The target is the heme-degrading monooxygenase HmoA from Parvularcula.

Target sequence: MTKHAAFYHWKVKSGREEEFEAAWAKVTEDGKSRCGSLGATLSRCDDGTYAAYALWPDKESREKCWLGDQSQTEEAKALVDCTEEKLSEVLMDVKTDMMG

Starting nanobody, numbered sequentially along the chain: EVQLVESGGGLVQAGGSLRLSCAASGSTFSSFLQRWYRQAPGKQRELVASISKSGYTYYVDSVKGRFTISRDNAENTLYLQMNSLKPEDTAVYYCWDRDDPLSLKSYWGQGTQVTVSS

Predicted structure:
């Protein structure tokens, strides 16, 4: 099946970058353990904004991850509270994977 | 700003059916996740059903096989078909919309009362 990916780009509230990074990591760990996420990277862009690339086994696994009322909402709330603005989201089907 | 307005609630006998509607105005539903919640007197608000962008659905065990969530994107309307209603389903039902799990915005409707008599 075709792997599915999501790219995110955020502006983080000034002075809350470390809190954002910690919350992001916890949300990502939850997605891996509960939903089968293949993992993600978080990067600080040259302009100080943040970007993440997240990989999933398929589109279905990503969409299903958020359907139930899961307890990880505290970490997601922390992430939102540290975020000034979500700049973009791009959903992608992986065509060629050379990360091996 | 998105406003969510529920309708279709009312009084119904056990075993009956109701169809709840939730219309979005001011904007369209997000491309991520919509849900129905309910709150019975003296209880915490609980998730009933969810529907994703691509139409994947989730139901709590107590309503599986009886309730169906659906969305009409052309009419910008979310539905909950409730069949085989039980007195335990009595609650205020709320429509909910979220842009994505990492969004700053989620929206609640005002609620519609559903009362199931025995």
């Amino acid at each position: 099946m075709t792997k599915h990916a999501a790219f995110y780009h955020w502006k983080v509230k000034s002075g809350r970058e470390e809190e954002f990074e910690a919350a992001w990591a916890k949300v990502t760990e939850d997605g891996k353990s509960r939903c089968g996420s293949l993992g993600a990277t978080l990067s600080r862009c040259d302009d100080g904004t943040y970007a993440a690339y997240a990989l999933w086994p398929d589109k279905e696994s990503r969409e299903k991850c958020w359907l139930g009322d899961q307890s990880q909402t505290e970490e997601a709330k922390a992430l939102v509270d540290c975020t000034e603005e979500k700049l973009s989201e791009v959903l992608m089907d992986v065509k060629t994977d050379m990360m091996g | 700003e998105v406003q969510l307005v529920e309708s279709g609630g009312g009084l119904v006998q056990a075993g009956g059916s109701l169809r709840l509607s939730c219309a979005a105005s001011g904007s369209t539903f997000s491309s991520f996740l919509q849900r129905w919640y309910r709150q019975a007197p003296g209880k915490q608000r609980e998730l009933v059903a969810s529907i994703s962008k691509s139409g994947y659905t989730y139901y709590v065990d107590s309503v599986k096989g009886r309730f169906t969530i659906s969305r009409d994107n052309a009419e910008n309307t979310l539905y909950l078909q409730m069949n085989s209603l039980k007195p335990e389903d009595t609650a205020v039902y709320y429509c909910w919309d979220r842009d994505d799990p990492l969004s700053l915005k989620s929206y609640w409707g005002q609620g519609t009362q559903v009362t199931v008599s025995s």

All structures and binding changes described here are computational predictions, not measurements.

## Mutant 1: all three CDRs

S30I+S54G+L102F+L104P comes out about level with the starting nanobody in the prediction, so the start remains the template for further swaps. F102 adds contact with target V27 and a backbone hydrogen bond to target W10, and P104 reaches target T83. G54 gives up the serine's side-chain hydrogen bond to target E63, while position 30 stays off the interface. Gains and losses may cancel.

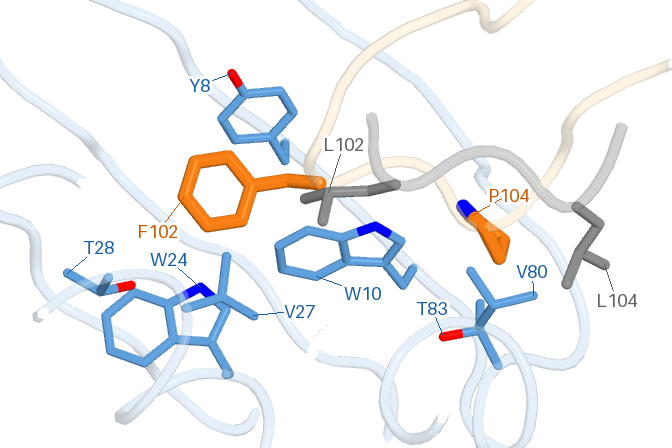
L102F and L104P near target Y8, W10, V27, V80 and T83, with old side chains gray, new ones orange and target residues blue. Dashes in these pictures mark polar contacts in a single prediction; the text follows the consensus of the predictions, so the two can differ.

## Mutant 2: around target W66

L33W+S54H+T57M+P101T is predicted to weaken binding. W33 gains a hydrogen bond to the backbone of target E63, H54 keeps its bonds to that residue, and M57 stays peripheral. However, T101 lacks the proline's contact with target W66, and binder F32 also leaves that ring. Disturbed packing around the tryptophan is a plausible cause.

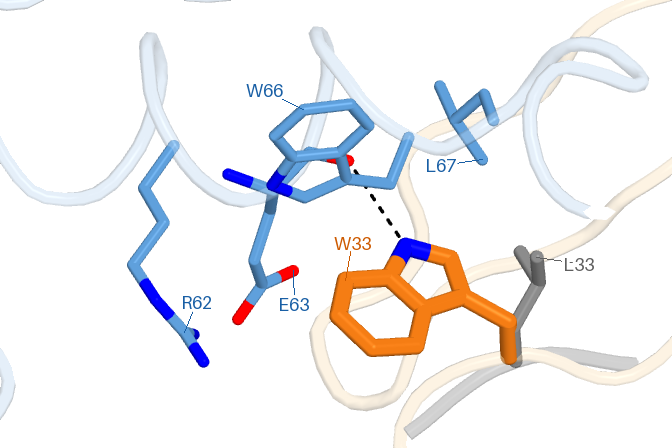
L33W beside target E63, W66 and L67.

## Mutant 3: a stretch of CDR3

With D100E+L102F+S103T+L104A, the modelled interaction gets stronger, and this becomes the template. F102 keeps the leucine's contacts with target Y8, W10 and L79 and adds V27 and W66, suggesting that a ring fills this aromatic pocket better. T103 hydrogen-bonds to target W10 and touches T83. Together these appear to outweigh a lost salt bridge from position 100 to target K86 and reduced contact between position 104 and target V80.

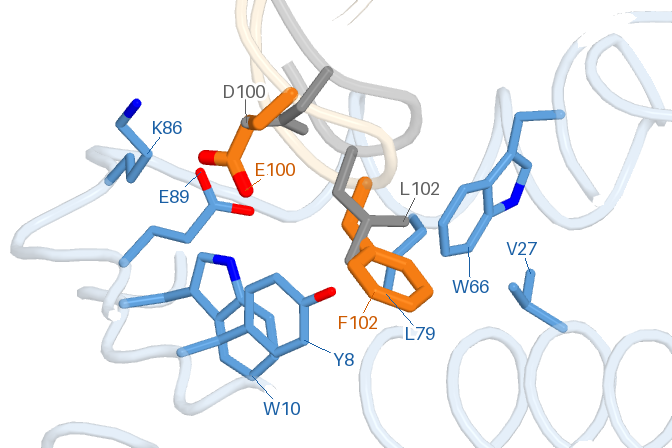
L102F and D100E among target Y8, W10, V27, W66, L79 and K86.

## Mutant 4: leucines at 32 and 52

F32L+S52L is expected to be a much weaker binder. In the template, F32 rests against target W66 and S52 hydrogen-bonds to target E63. Leucine offers neither an aromatic ring nor a hydroxyl, which may matter, but the mutant cannot be placed reliably enough to read its contacts.

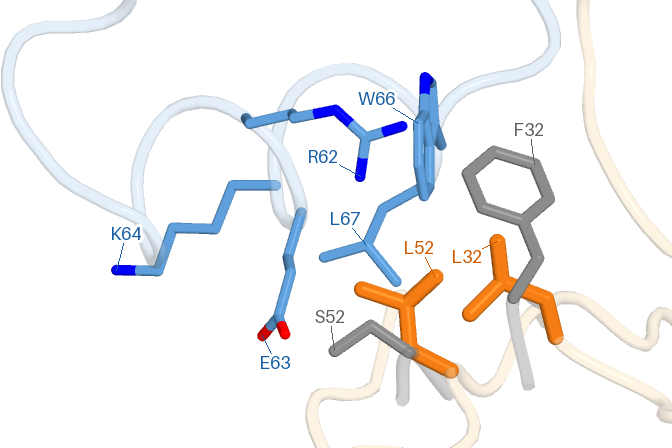
S52L and F32L with target E63, W66 and L67.

## Mutant 5: isoleucines at 29 and 53

F29I+K53I comes out behind the template in the prediction. Position 29 has no lasting contact either way, and I53 loses only the lysine's faint touch on target L91. Elsewhere, the salt bridge from binder D99 to target K86 disappears, but the local contacts do little to explain the result.

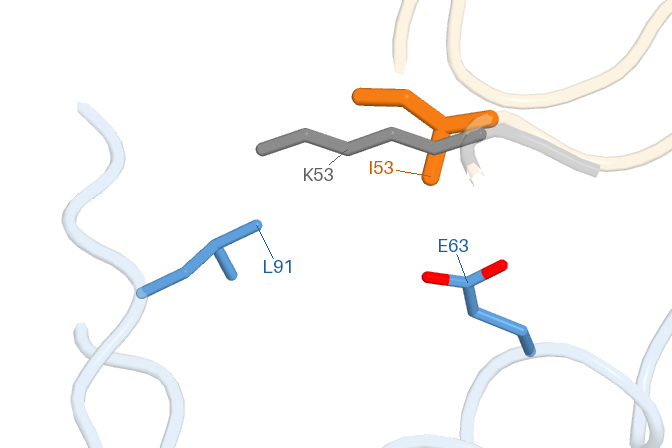
K53I near target E63 and L91.

## Mutant 6: similar side chains

The modelled interaction gets weaker with F32Y+S52N+T57S+E100D. D100 recovers its salt bridge to target K86, but Y32 only grazes target W66, and N52 bonds to the backbone of target E63 instead of its side chain. Binder S54 loses its backbone bond to that glutamate, while position 57 stays marginal. The losses at target W66 and E63 may outweigh the recovered bridge.

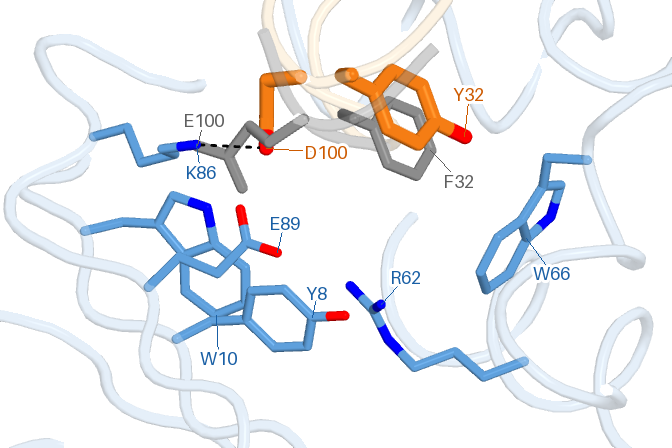
E100D and F32Y with target W66, K86 and E89.

## Mutant 7: positions 29 and 52

F29I+S52T is predicted to weaken binding. T52 preserves the hydrogen bond to target E63 and adds contact with target L67, while I29 stays clear of the target. Binder Y37 loses a hydrogen bond to target Q72, and binder Y58 loses contact with target G68, so the cost may be indirect.

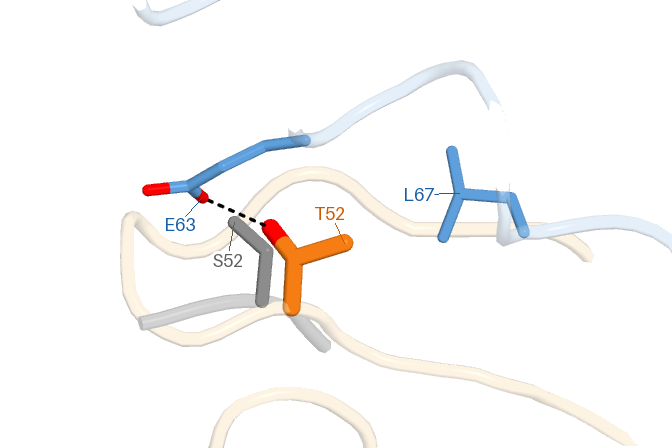
S52T beside target E63 and L67.

## Mutant 8: neighbours in CDR2

S52T+K53I falls behind in the prediction. T52 again engages target E63 and L67, and I53 no longer brushes target L91. The bond from binder Y37 to target Q72 is again absent, though these small changes give no clear explanation.

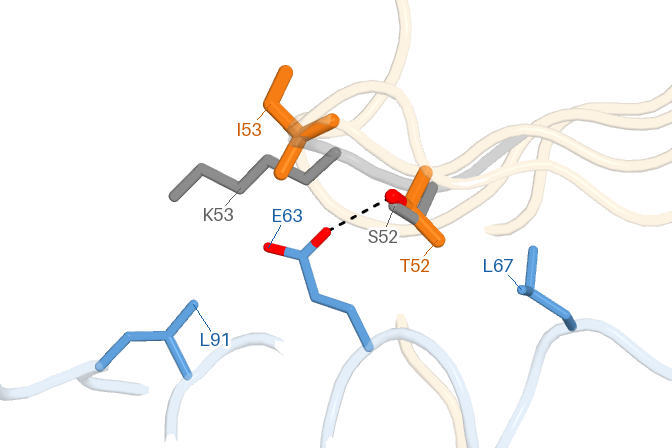
S52T and K53I near target E63, L67 and L91.

## Mutant 9: positions 52 and 105

S52T+K105N is expected to be a weaker binder than the template. T52 behaves as before, and neither residue at 105 holds a target contact. Binder Y37 loses its bond to target Q72 and binder D99 its salt bridge to target K86, perhaps through a shift in CDR3.

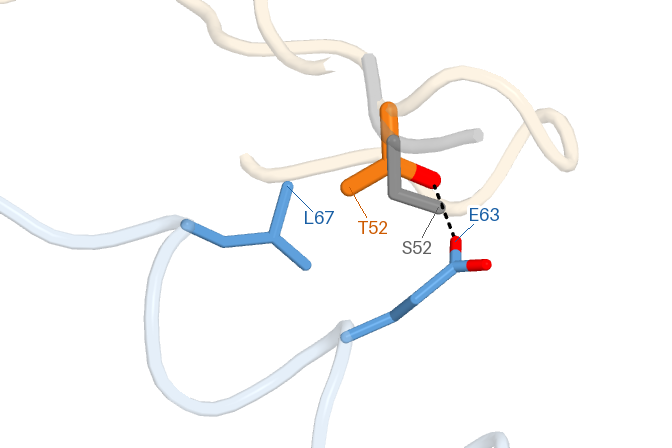
S52T with target E63 and L67.

## Mutant 10: positions 50 and 103

With S50P+T103K, the modelled interaction gets weaker. Proline cannot supply the serine's hydrogen bond to the backbone of target L67, and K103 gives up the threonine's contacts with target W10 and T83. Binder L47 also leaves target G68 and D69, while binder R98 replaces Y37 in bonding to target Q72. Either swap could be responsible.

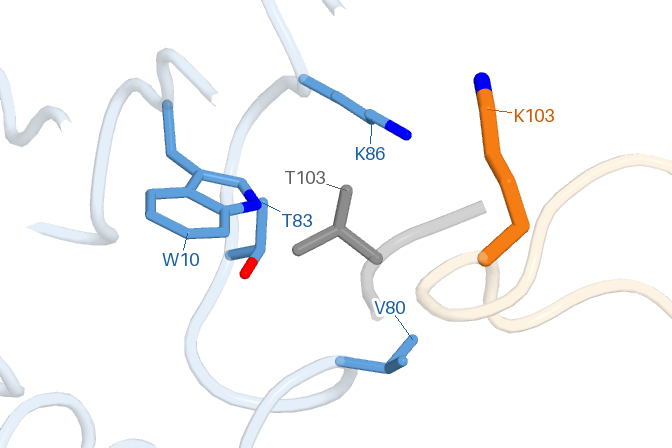
T103K near target W10, V80 and T83.

## Mutant 11: charges and a proline

S54R+G55D+D99E+T103P comes out behind in the prediction. R54 forms a salt bridge with target E63 but brings positive charge close to target K59. E99 loses the bridge to target K86, and P103 still touches target W10 but no longer hydrogen-bonds to it. D55 makes no lasting contact. Repulsion and lost polar bonds may both contribute.

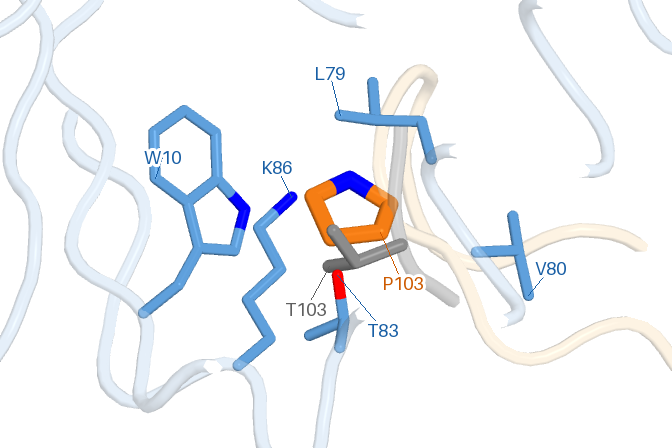
T103P among target W10, V80 and T83.

## Mutant 12: positions 33 and 54

L33N+S54R is predicted to weaken binding. R54 again pairs with target E63 while lying against the like-charged target K59. N33 contacts target L67 but loses the leucine's light touch on target W66. A polar amide may suit this hydrophobic patch poorly, and the nearby lysine may offset the new salt bridge.

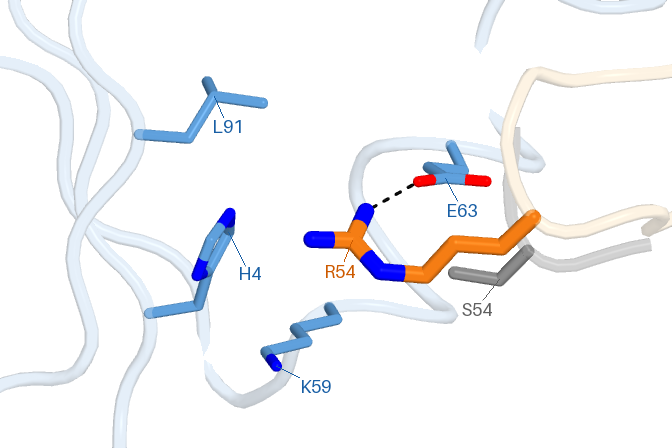
S54R beside target K59 and E63.

## Mutant 13: positions 54 and 99

The modelled interaction gets far weaker with S54T+D99R. No dependable binding arrangement emerges, so any explanation rests on the template. There, D99 pairs with target K86, which an arginine would tend to repel, and S54 bonds to target E63, where a branched side chain might fit awkwardly.

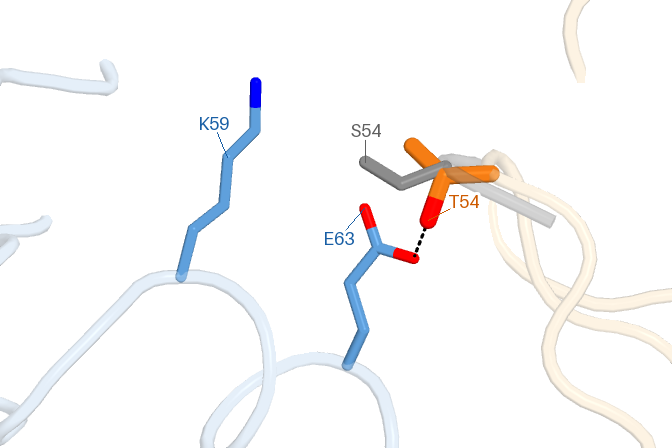
S54T near target K59 and E63.

## Mutant 14: positions 33 and 58

L33F+Y58E is expected to be a much weaker binder, and its position on the target is uncertain. The template's Y58 lies against target L67 and G68, which offer no charge partner for a glutamate. F33 might also crowd target W66 and L67, which the leucine only skims.

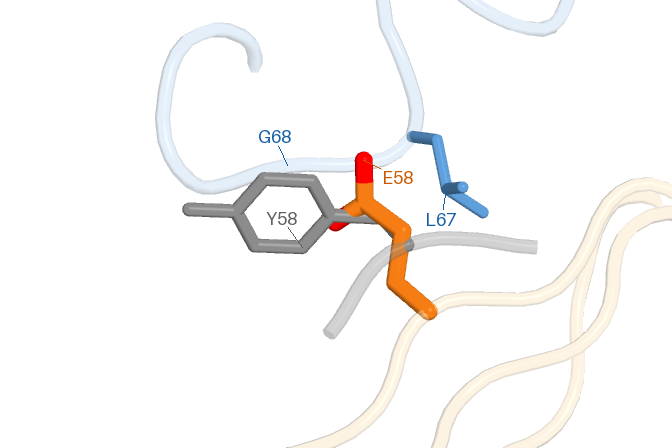
Y58E with target L67 and G68.

## Mutant 15: positions 52 and 98

S52T+R98L is predicted to strengthen binding and becomes the template. Where R98 only brushes target S71 and V80, L98 settles against target W66, and T52 adds contact with target L67. Binder R35 and W96 gain contacts with target T73, and the backbone of binder P101 bonds to target K86.

Since S52T falls behind with other partners, the hydrophobic L98 is the likelier source of the gain, although it is never tried alone. The links from binder Y37 to target Q72 and from binder D99 to target K86 vanish here too, so neither appears essential.

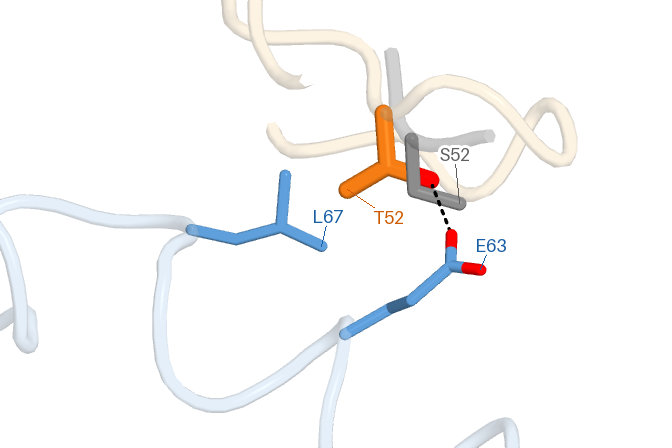
S52T next to target E63 and L67.

## Mutant 16: two lysines

K53I+K105N leaves predicted binding about unchanged, and the template stays. Position 53 only grazes target E63 with either side chain, and position 105 remains off the interface. Neither lysine seems to contribute much in this template.

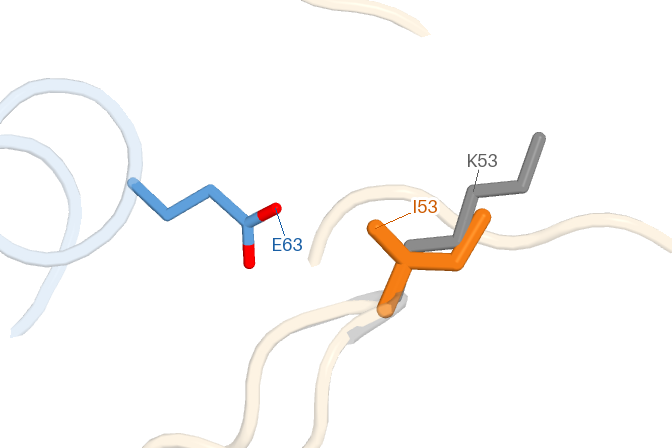
K53I near target E63.

## Mutant 17: positions 29 and 58

F29I+Y58L comes out ahead in the prediction and is carried forward as the template. L58 covers target L67 and G68 as the tyrosine does, and binder R35 regains a hydrogen bond to the backbone of target G68 that mutant 15 lacks. I29 still has no lasting contact. The smaller leucine may let the target loop sit better, but the two swaps are not separated.

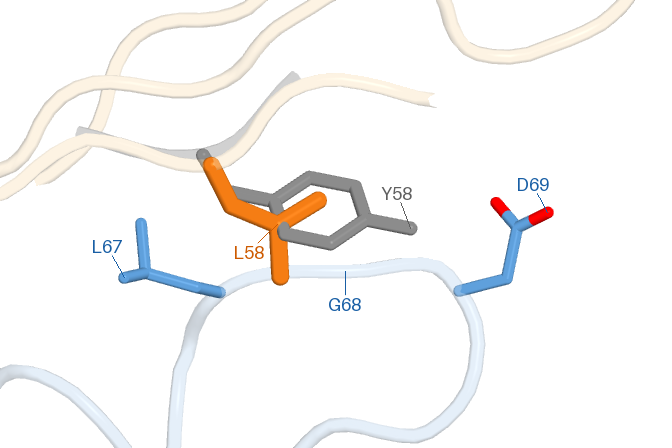
Y58L beside target L67, G68 and D69.

## Mutant 18: CDR2 and position 104

With K53L+S54G+L58Y+A104P, the modelled interaction gets weaker. G54 loses the side-chain hydrogen bond to target E63, and Y58 undoes the recent swap while touching the same residues. L53 stays marginal. P104 makes fuller contact with target V80, but binder E100 now lies near the like-charged target E89. The missing hydroxyl, the returning tyrosine and this repulsion are all possible causes.

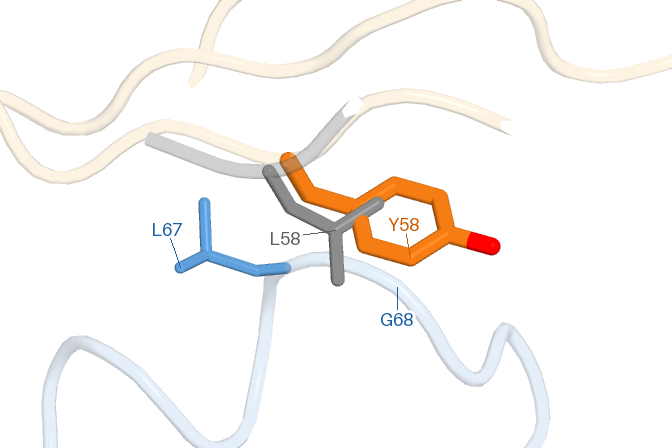
L58Y with target L67 and G68.

## Mutant 19: positions 54 and 56

S54K+Y56W lands far behind in the prediction. K54 loses the serine's side-chain bond to target E63, while W56 keeps the tyrosine's contacts with target E60, E63 and K64. Binder L47 and L58 leave target G68, and binder R35 trades its bond to target T73 for a salt bridge with target D69. The bulkier pair may shift the nanobody in a way that new polar contacts cannot offset.

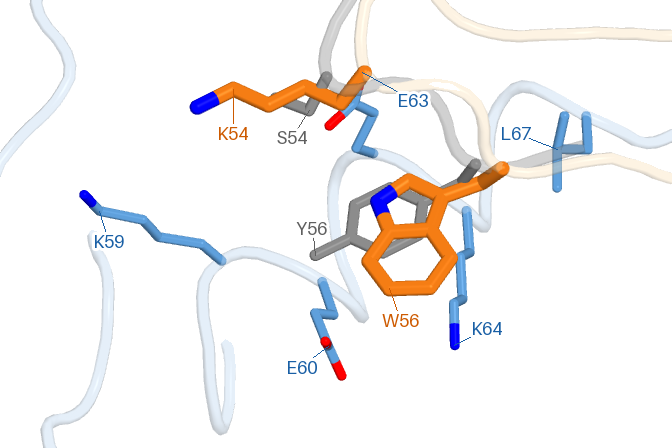
Y56W and S54K among target K59, E60, E63 and K64.

## The resulting nanobody

The best design is mutant 17, which carries F29I+S52T+Y58L+R98L+D100E+L102F+S103T+L104A. It is expected to be a much stronger binder than the start, and its interface is predicted with confidence.

Final sequence: EVQLVESGGGLVQAGGSLRLSCAASGSTISSFLQRWYRQAPGKQRELVASITKSGYTLYVDSVKGRFTISRDNAENTLYLQMNSLKPEDTAVYYCWDLDEPFTAKSYWGQGTQVTVSS

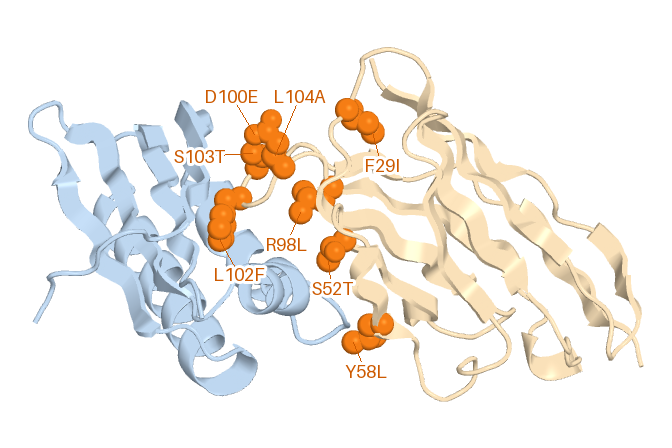
The whole final complex, with the target pale blue, the binder pale orange and side chains that differ from the start as orange spheres.

## What HmoA wants from a binder

The predictions favor hydrophobic cover for target W66, supplied by binder F32, L33, L98 and P101, and an aromatic ring at binder 102 for the pocket lined by target Y8, W10, V27, W66, A76 and L79. Beside this core, the acidic binder E100 and the backbone of P101 hold target K86.

In CDR2, they favor small hydroxyl-bearing residues, T52 and S54, for hydrogen bonds to target E63, with binder Y56 lying along the same helix. The target's L67 to D69 loop suits the nonpolar binder L47 and L58, while binder R35 bonds to the backbone of target W66 and G68 and to target S71 and T73.

The predictions disfavor mutants with large or positive residues at binder 54, a charge at 58, arginine at 99, or replacements for F32, L33 or P101. Losing the hydroxyl at 50, 52 or 103 also accompanies weaker predicted binding. Every mutant combines swaps, so these preferences are inferred from patterns, the broadest being that added hydrophobic contact around target W66 accompanies predicted gains, whereas a new salt bridge does not ensure one.